# Designing a minibinder against an Rrf2 family transcriptional regulator

The target is an Rrf2 family transcriptional regulator from Bacteroidota.

Target sequence: MNNVQFATYLHILVLLELNEGSLLSSSYISESININAAIVRKAVGELRQAGLVESKEGKGGGTRLSKAAKEILLSDIYKVINGVSILGKTNSPNPKCPIGKQINSHIIHLYSETEKSLVNHLQKITLEEFAGQFI

Starting binder: GLTPEQRRLLRAARAKADRVLAKIRAEPDGPNPHYFNAARSYFAKKFREAGGGDPEVQRAHERFLREFEPLKRARLRREARRARQ

This is the structural model for those sequences.
């Protein structure tokens, strides 16, 4: 359910890289991704706060990358995602059960190690390399 | 001369450039017009990475542009004619 954030950010950034030199409107972006323009504007805002894009307001405005795509790692995009681990939330197990009492600390550690492996993989791929697949 | 790594990059860039040119020739109106600017920028970067100051790389990049630019210009002329109708 929260998995689309990474895909949405990545799709936005690919469009911006492939249209380098242009400011892209949220309506153009929303048509390509096939999502509501308000959702695009929210995602662009999050990318802007993370320093990956910049926007110009008003007539003739839009969004572009704030730095070269070869300097943007896919892990930088992943780090924009806030909230729950990629593997999801944990339950609130019964503390009177010996397993239930302990399992979340082990799950949280497992999630942390898994996320480190994911970040390590994504940091080897630049936005420039990924976007090149569409050429 | 190029290092072994640079020569590998040059071979990869040339191979992909040939595939892109073939794709455009097979369907001249298939790609979105913005694709042409993206492709031009992409190959400028790839040839530069392969050794932008080297004459062999410069010739490969120039050959790509000689084949690519007429296709881009022809597409832009067709788009302009369509917009006038």
């Amino acid at each position: 359910m929260n998995n689309v954030q990474f895909a949405t950010y990545l799709h936005i950034l690919v469009l911006l890289e492939l249209n380098e030199g242009s400011l892209l409107s949220s309506s153009y972006i929303s048509e390509s991704i096939n999502i509501n323009a308000a959702i695009v504007r929210k995602a662009v805002g999050e990318l802007r706060q993370a320093g990956l894009v910049e926007s110009k307001e008003g007539k003739g405005g839009g969004t572009r990358l704030s730095k070269a795509a070869k300097e943007i790692l896919l892990s930088d995009i992943y780090k924009v995602i806030n909230g729950v681990s990629i593997l999801g939330k944990t339950n609130s197990p019964n503390p009177k059960c010996p397993i239930g009492k302990q399992i979340n600390s082990h799950i949280i550690h497992l999630y942390s190690e898994t996320e480190k492996s994911l970040v390590n993989h994504l940091q080897k791929i630049t936005l420039e390399e990924f976007a090149g697949q569409f050429i | 001369g190029l290092t072994p790594e640079q020569r590998r990059l040059l071979r990869a860039a040339r191979a992909k450039a040939d595939r892109v040119l073939a794709k455009i020739r097979a369907e001249p109106d298939g790609p979105n017009p913005h694709y042409f600017n993206a492709a031009r920028s992409y190959f400028a970067k790839k040839f530069r990475e392969a050794g932008g100051g080297d004459p062999e790389v410069q010739r490969a990049h120039e050959r790509f542009l000689r084949e690519f630019e007429p296709l881009k210009r022809a597409r832009l002329r067709r788009e302009a004619r369509r917009a006038r109708q």

All structures and binding changes here come from computational prediction, and none is measured.

## 1. K16V+V20A

Problem: Does K16V+V20A reduce the binder's predicted affinity for the target?

Solution: Yes, it reduces it, so the starting design remains the parent, the best design so far. In the parent's first helix, K16 hydrogen-bonds to the backbone of target G132, and both K16 and V20 rest against target I135. The variant has no reliable pose, perhaps because the shorter side chains cannot reach these partners.

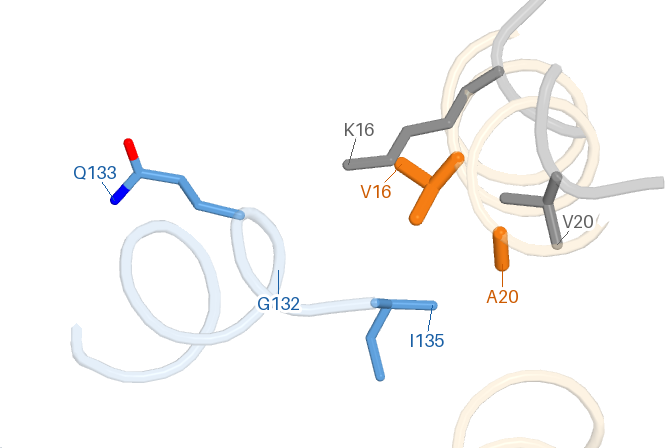
K16V+V20A, with old side chains in gray, new ones in orange, and target G132, Q133 and I135 in blue. Throughout, dashed lines are the polar contacts of just the one model drawn; some don't hold up in repeat predictions, and the text doesn't count them.

## 2. A38L+K45E

Problem: Is binding predicted to get worse or better with A38L+K45E?

Solution: Worse, most likely. On the parent's second helix, A38 sits against target L18, while K45 forms salt bridges with target E17, E20 and E128. The variant cannot be placed with confidence. Leucine may crowd the interface and glutamate may repel the acidic patch, but their effects cannot be separated.

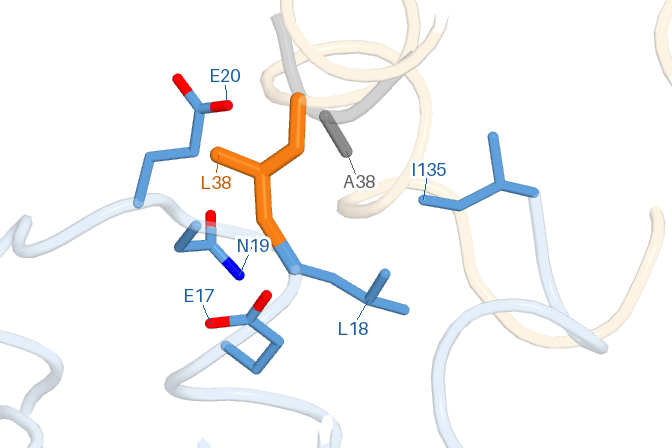
A38L beside target E17, L18, N19, E20 and I135.

## 3. K16Y+A38V

Problem: Will K16Y+A38V let the binder engage the target more strongly?

Solution: No, less strongly, according to the prediction. No convincing arrangement emerges. Tyrosine may fail to reproduce lysine's hydrogen bond to target G132, and branched valine may fit poorly against target L18.

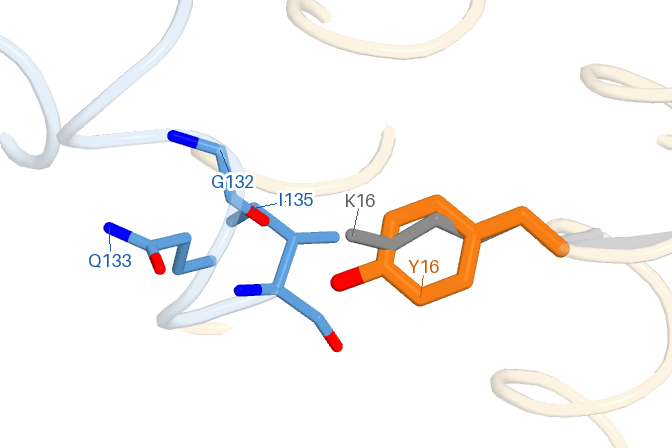
K16Y laid onto the parent's pose, near target G132, Q133 and I135.

## 4. H34Q+A39W

Problem: How does H34Q+A39W fare against the target compared with the parent?

Solution: It is predicted to fare worse. In the parent's second helix, H34 has no lasting target contact and A39 only grazes target I135. The variant's placement is uncertain. Tryptophan may be too bulky here, although the glutamine could also contribute.

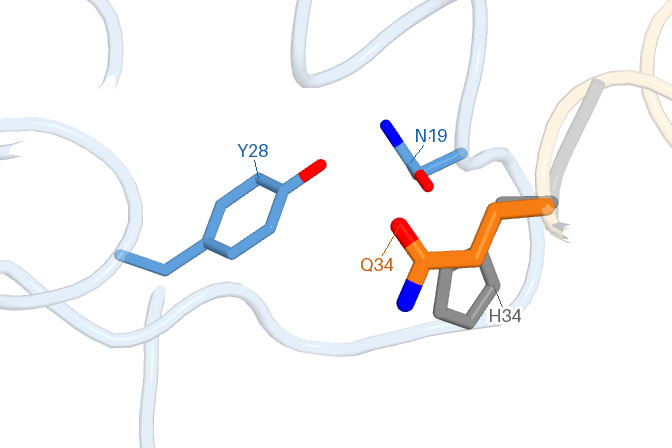
H34Q laid onto the parent's pose, near target N19 and Y28.

## 5. Y35P+E49D

Problem: Does Y35P+E49D lower the computed affinity?

Solution: Yes, it lowers it. Binder Y35 lies against target I135 and hydrogen-bonds to its backbone, while binder E49 sits near the similarly charged target E128. The variant has no dependable pose. Proline removes the aromatic side chain and may distort the second helix, while aspartate keeps the negative charge.

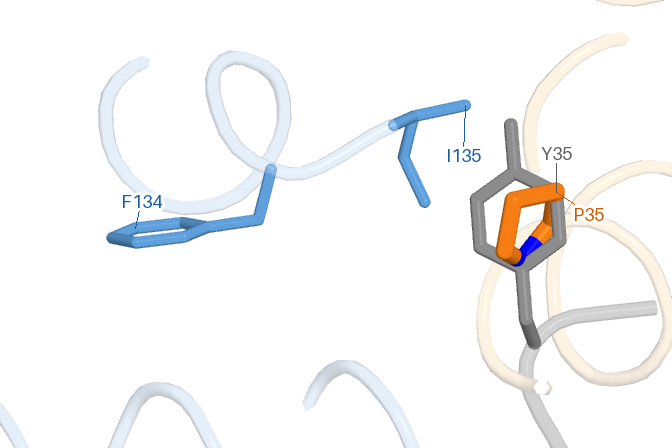
Y35P laid onto the parent's pose, near target F134 and I135.

## 6. P4A+Q6E

Problem: Is binding expected to get worse or better with P4A+Q6E?

Solution: Most likely neither, and the parent stays. Both positions lie early in the binder's first helix and make no persistent target contact before or after, which probably explains the indifference.

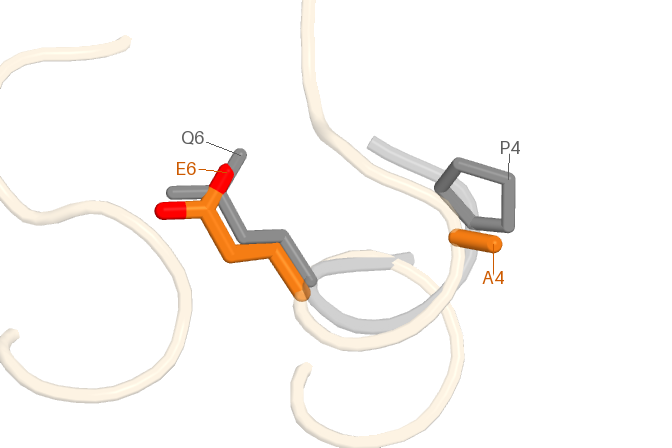
P4A+Q6E, with the parent laid onto the new pose and no target residue close enough to draw.

## 7. K16I

Problem: Will K16I let the binder hold the target more strongly?

Solution: No, modelled binding is weaker, and the pose becomes uncertain. Isoleucine offers hydrocarbon to target I135, but its side chain cannot hydrogen-bond to target G132. This single replacement suggests that lysine's reach and polar tip matter, consistent with the valine and tyrosine variants.

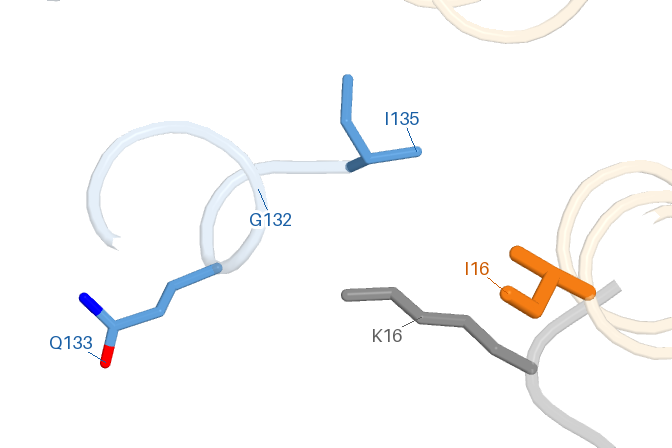
K16I beside target G132, Q133 and I135.

## 8. F43Y

Problem: How does F43Y fare compared with the parent?

Solution: It fares worse in the prediction. F43, on the binder's second helix, presses against target I135, and the variant finds no clear way to dock. Tyrosine adds only a hydroxyl, so this spot may be too tight or too nonpolar to accept one.

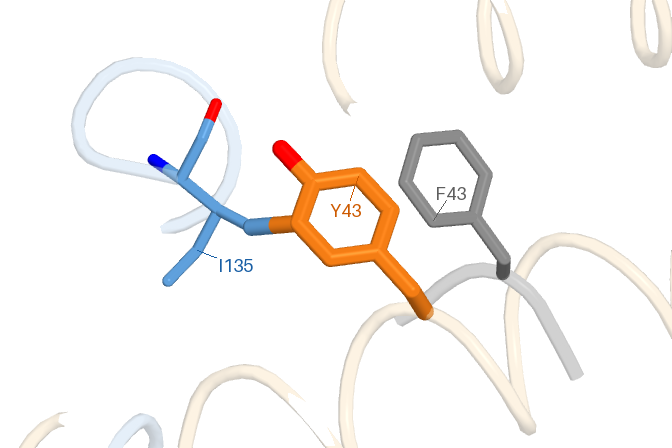
F43Y beside target I135.

## 9. E49Y

Problem: Does E49Y reduce the binder's predicted affinity?

Solution: No, it leaves it about as is, and the replacement is not kept. Tyrosine removes the second helix's like-charge pairing with target E128, but only brushes target K70 and E128. Apparently neither the old repulsion nor the new contacts count for much.

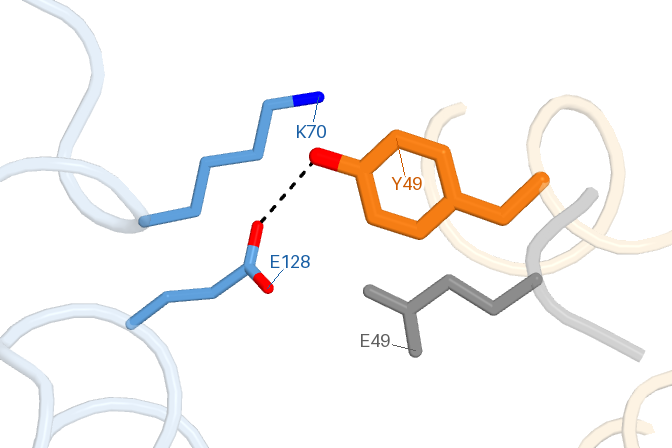
E49Y beside target K70 and E128.

## 10. A39R

Problem: Does modelled binding get worse or better with A39R?

Solution: Worse, most likely. The binder's alanine just reaches target I135, and with arginine no trustworthy pose appears. Together with the tryptophan variant, this suggests there is little room for a large side chain here.

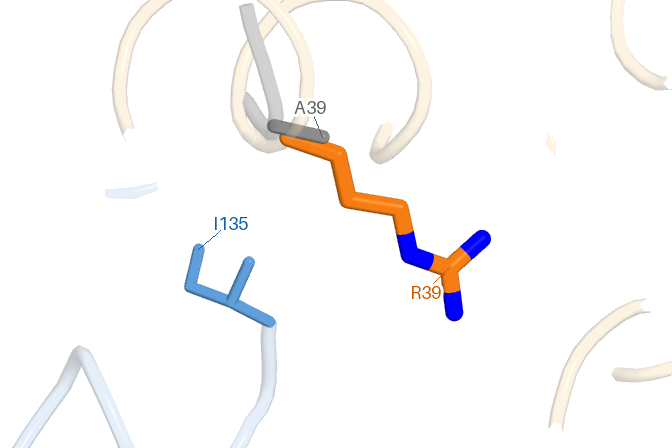
A39R beside target I135.

## 11. V20I+Y42Q

Problem: Will V20I+Y42Q let the binder engage the target more strongly?

Solution: No, it is expected to bind less strongly. Binder V20 meets target I135, and Y42, on the second helix, covers target G132 and I135. The variant cannot be positioned reliably. Losing the aromatic ring is a plausible cause, but the larger isoleucine may share responsibility.

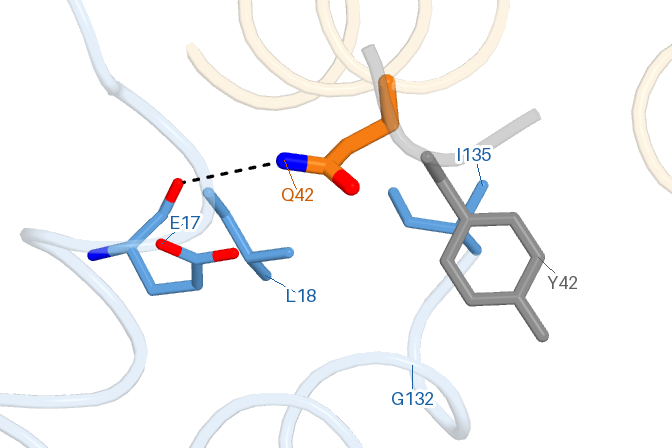
Y42Q beside target E17, L18, G132 and I135.

## 12. L76E

Problem: How does L76E fare against the target relative to the parent?

Solution: It is predicted to fare about equally and is not carried forward. Neither leucine nor glutamate keeps contact with the target from this site on the binder's third helix, so the chemistry here seems to matter little.

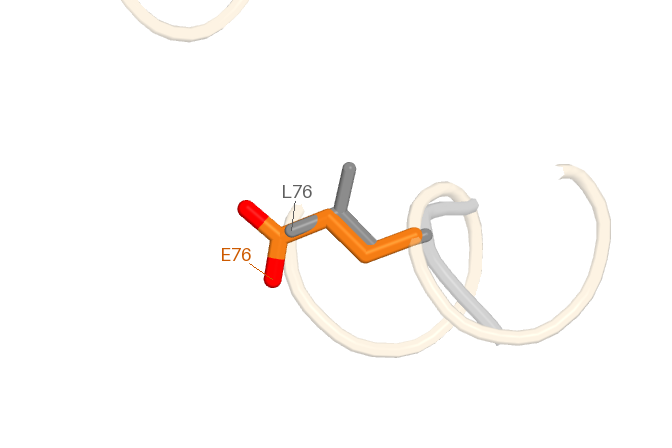
L76E, with the parent laid onto the new pose and no target residue close enough to draw.

## 13. P33R

Problem: Does P33R reduce the computed affinity for the target?

Solution: No, it raises it greatly, and this variant becomes the parent. Proline, at the start of the second helix, has no stable target contact, whereas arginine lies against target Y28 and forms a salt bridge with target E31. Neighbouring binder H34 gains a hydrogen bond to the backbone of target Y28 and contacts with target E31 and S32.

Binder Y35 loses its hydrogen bond to target I135, and binder K45 its salt bridge to target E20. Engaging a further patch of the target appears to outweigh both losses.

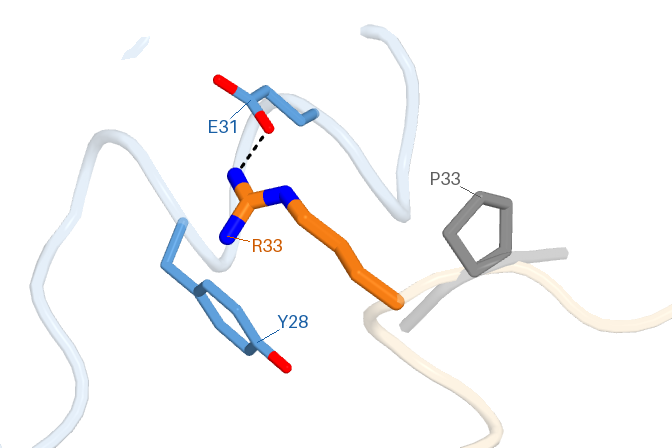
P33R near target Y28 and E31, with the earlier binder laid onto the new pose.

## 14. S41G+F68L

Problem: Is binding predicted to get worse or better with S41G+F68L?

Solution: Much worse, most likely. On the binder's second helix, S41 hydrogen-bonds to the backbone of target L18 and E20 and touches target N19. Glycine keeps none of this, while position 68, on the third helix, has no regular target contact either way.

Binder R33 also loses target Y28 and E31, and binder H34 loses its hydrogen bond, though K45 regains target E20. Serine may anchor the helix, but an indirect effect of F68L remains possible.

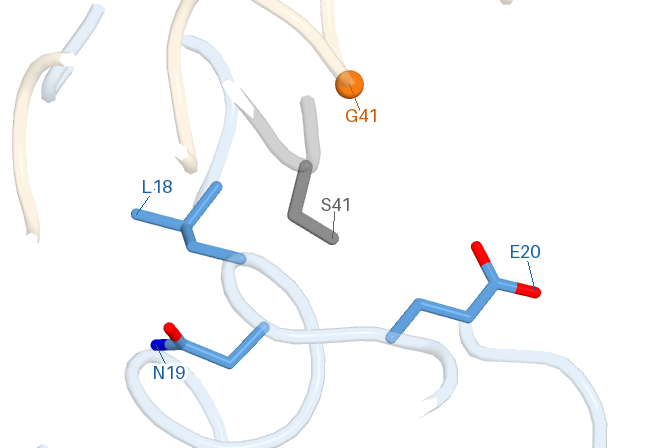
S41G beside target L18, N19 and E20.

## 15. K72Y+R75Y

Problem: Will K72Y+R75Y let the binder engage the target more strongly?

Solution: Yes, more strongly in the prediction, and both replacements join P33R in the parent. These third-helix positions make no sustained target contact before or after, so the contacts do not explain the gain, and neither tyrosine can be credited alone.

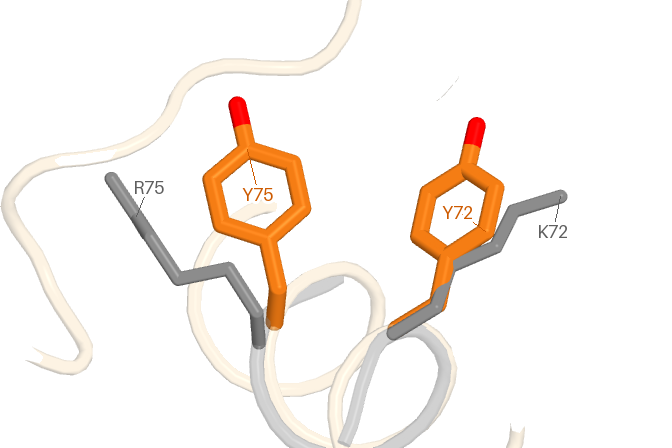
K72Y+R75Y, with no target residue close enough to draw.

## 16. A38Y

Problem: Briefly, how does A38Y fare compared with the parent?

Solution: It is predicted to fare far worse. The binder's alanine fits against target L18, while tyrosine leaves no credible pose. Leucine and valine here also appear in weaker variants, which suggests that the helix approaches too closely to accommodate extra bulk.

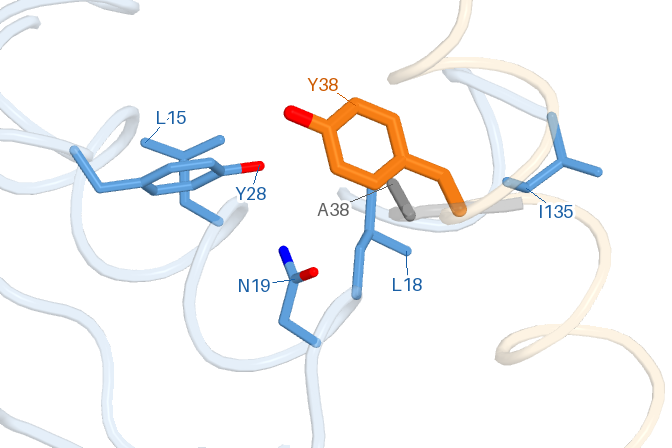
A38Y among target L15, L18, N19, Y28 and I135.

## 17. V20K

Problem: Does V20K reduce the binder's modelled affinity?

Solution: Yes, it reduces it sharply. Valine gives target I135 a compact, nonpolar partner, and with lysine the docking is uncertain. A long, charged side chain probably suits this spot poorly. The paired alanine and isoleucine variants hint that exact size matters too.

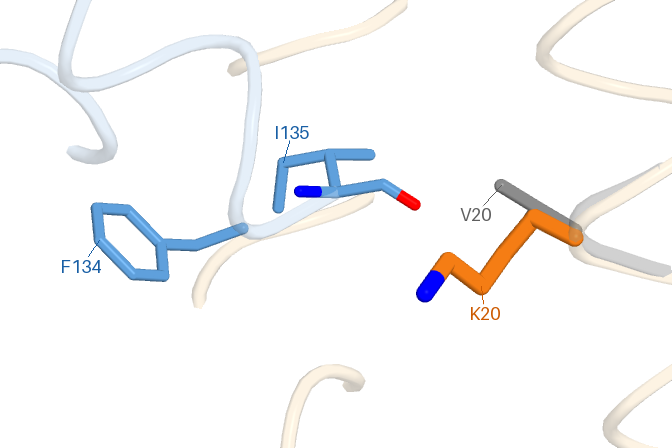
V20K laid onto the parent's pose, near target F134 and I135.

## 18. S41T+K46Y

Problem: Is binding expected to get worse or better with S41T+K46Y?

Solution: Far worse, most likely. Threonine touches target L18, N19 and E20 but lacks serine's hydrogen bonds to their backbone, perhaps because its extra methyl misaligns the hydroxyl. On the same binder helix, K46Y gives up a faint contact with target E128. Both variants at position 41 lose the hydrogen bonds, though neither isolates that loss.

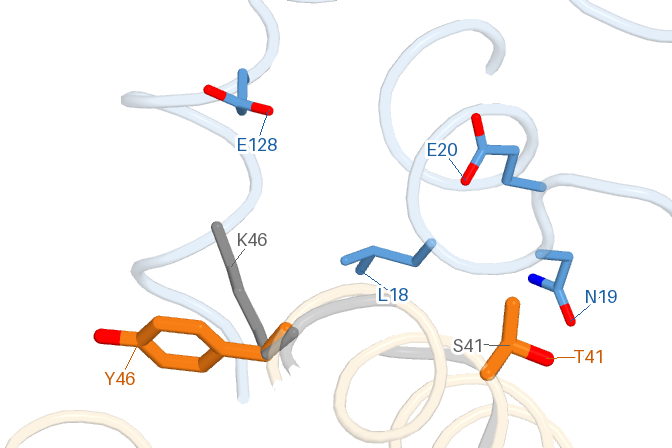
S41T+K46Y beside target L18, N19, E20 and E128.

## What the target wants from a binder

The best design carries P33R+K72Y+R75Y. It is predicted to bind far better than the start, with a confidently modelled interface.

Final binder: GLTPEQRRLLRAARAKADRVLAKIRAEPDGPNRHYFNAARSYFAKKFREAGGGDPEVQRAHERFLREFEPLYRAYLRREARRARQ

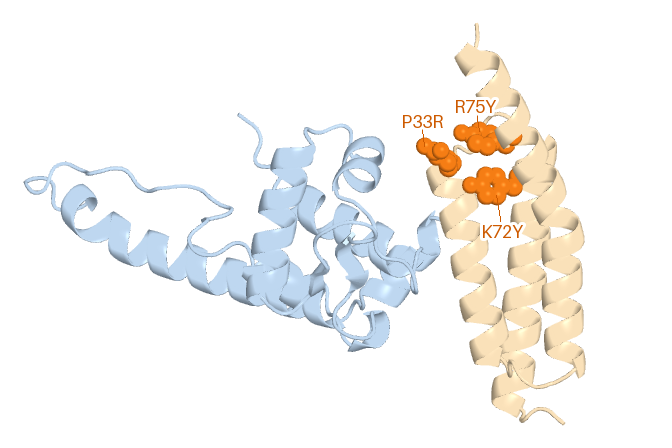
The final complex, with the target in pale blue, the binder in pale orange and the side chains of P33R+K72Y+R75Y as orange spheres.

The predictions favor a largely nonpolar cradle for target I135, built from binder V20, Y35, A39, Y42 and F43, with K16 reaching the backbone of target G132. They favor small A38 against target L18 and, less certainly, serine at binder position 41 to hydrogen-bond to the nearby backbone. Positive side chains meet the acidic patch: binder K45 pairs with target E17 and E128, and binder R48 with target E20.

Arginine is favored at binder position 33, although its own contacts do not persist in the final model. There, binder H34 engages target Y28, E31 and S32, and binder N37 hydrogen-bonds to target Y28. The binder's Y72 and Y75 are favored as a pair, for reasons that remain unclear.

The predictions argue against bulk at binder positions 38 and 39, lysine at 20, an added hydroxyl at 43, and replacements that give up the hydrogen bonds of K16 or S41.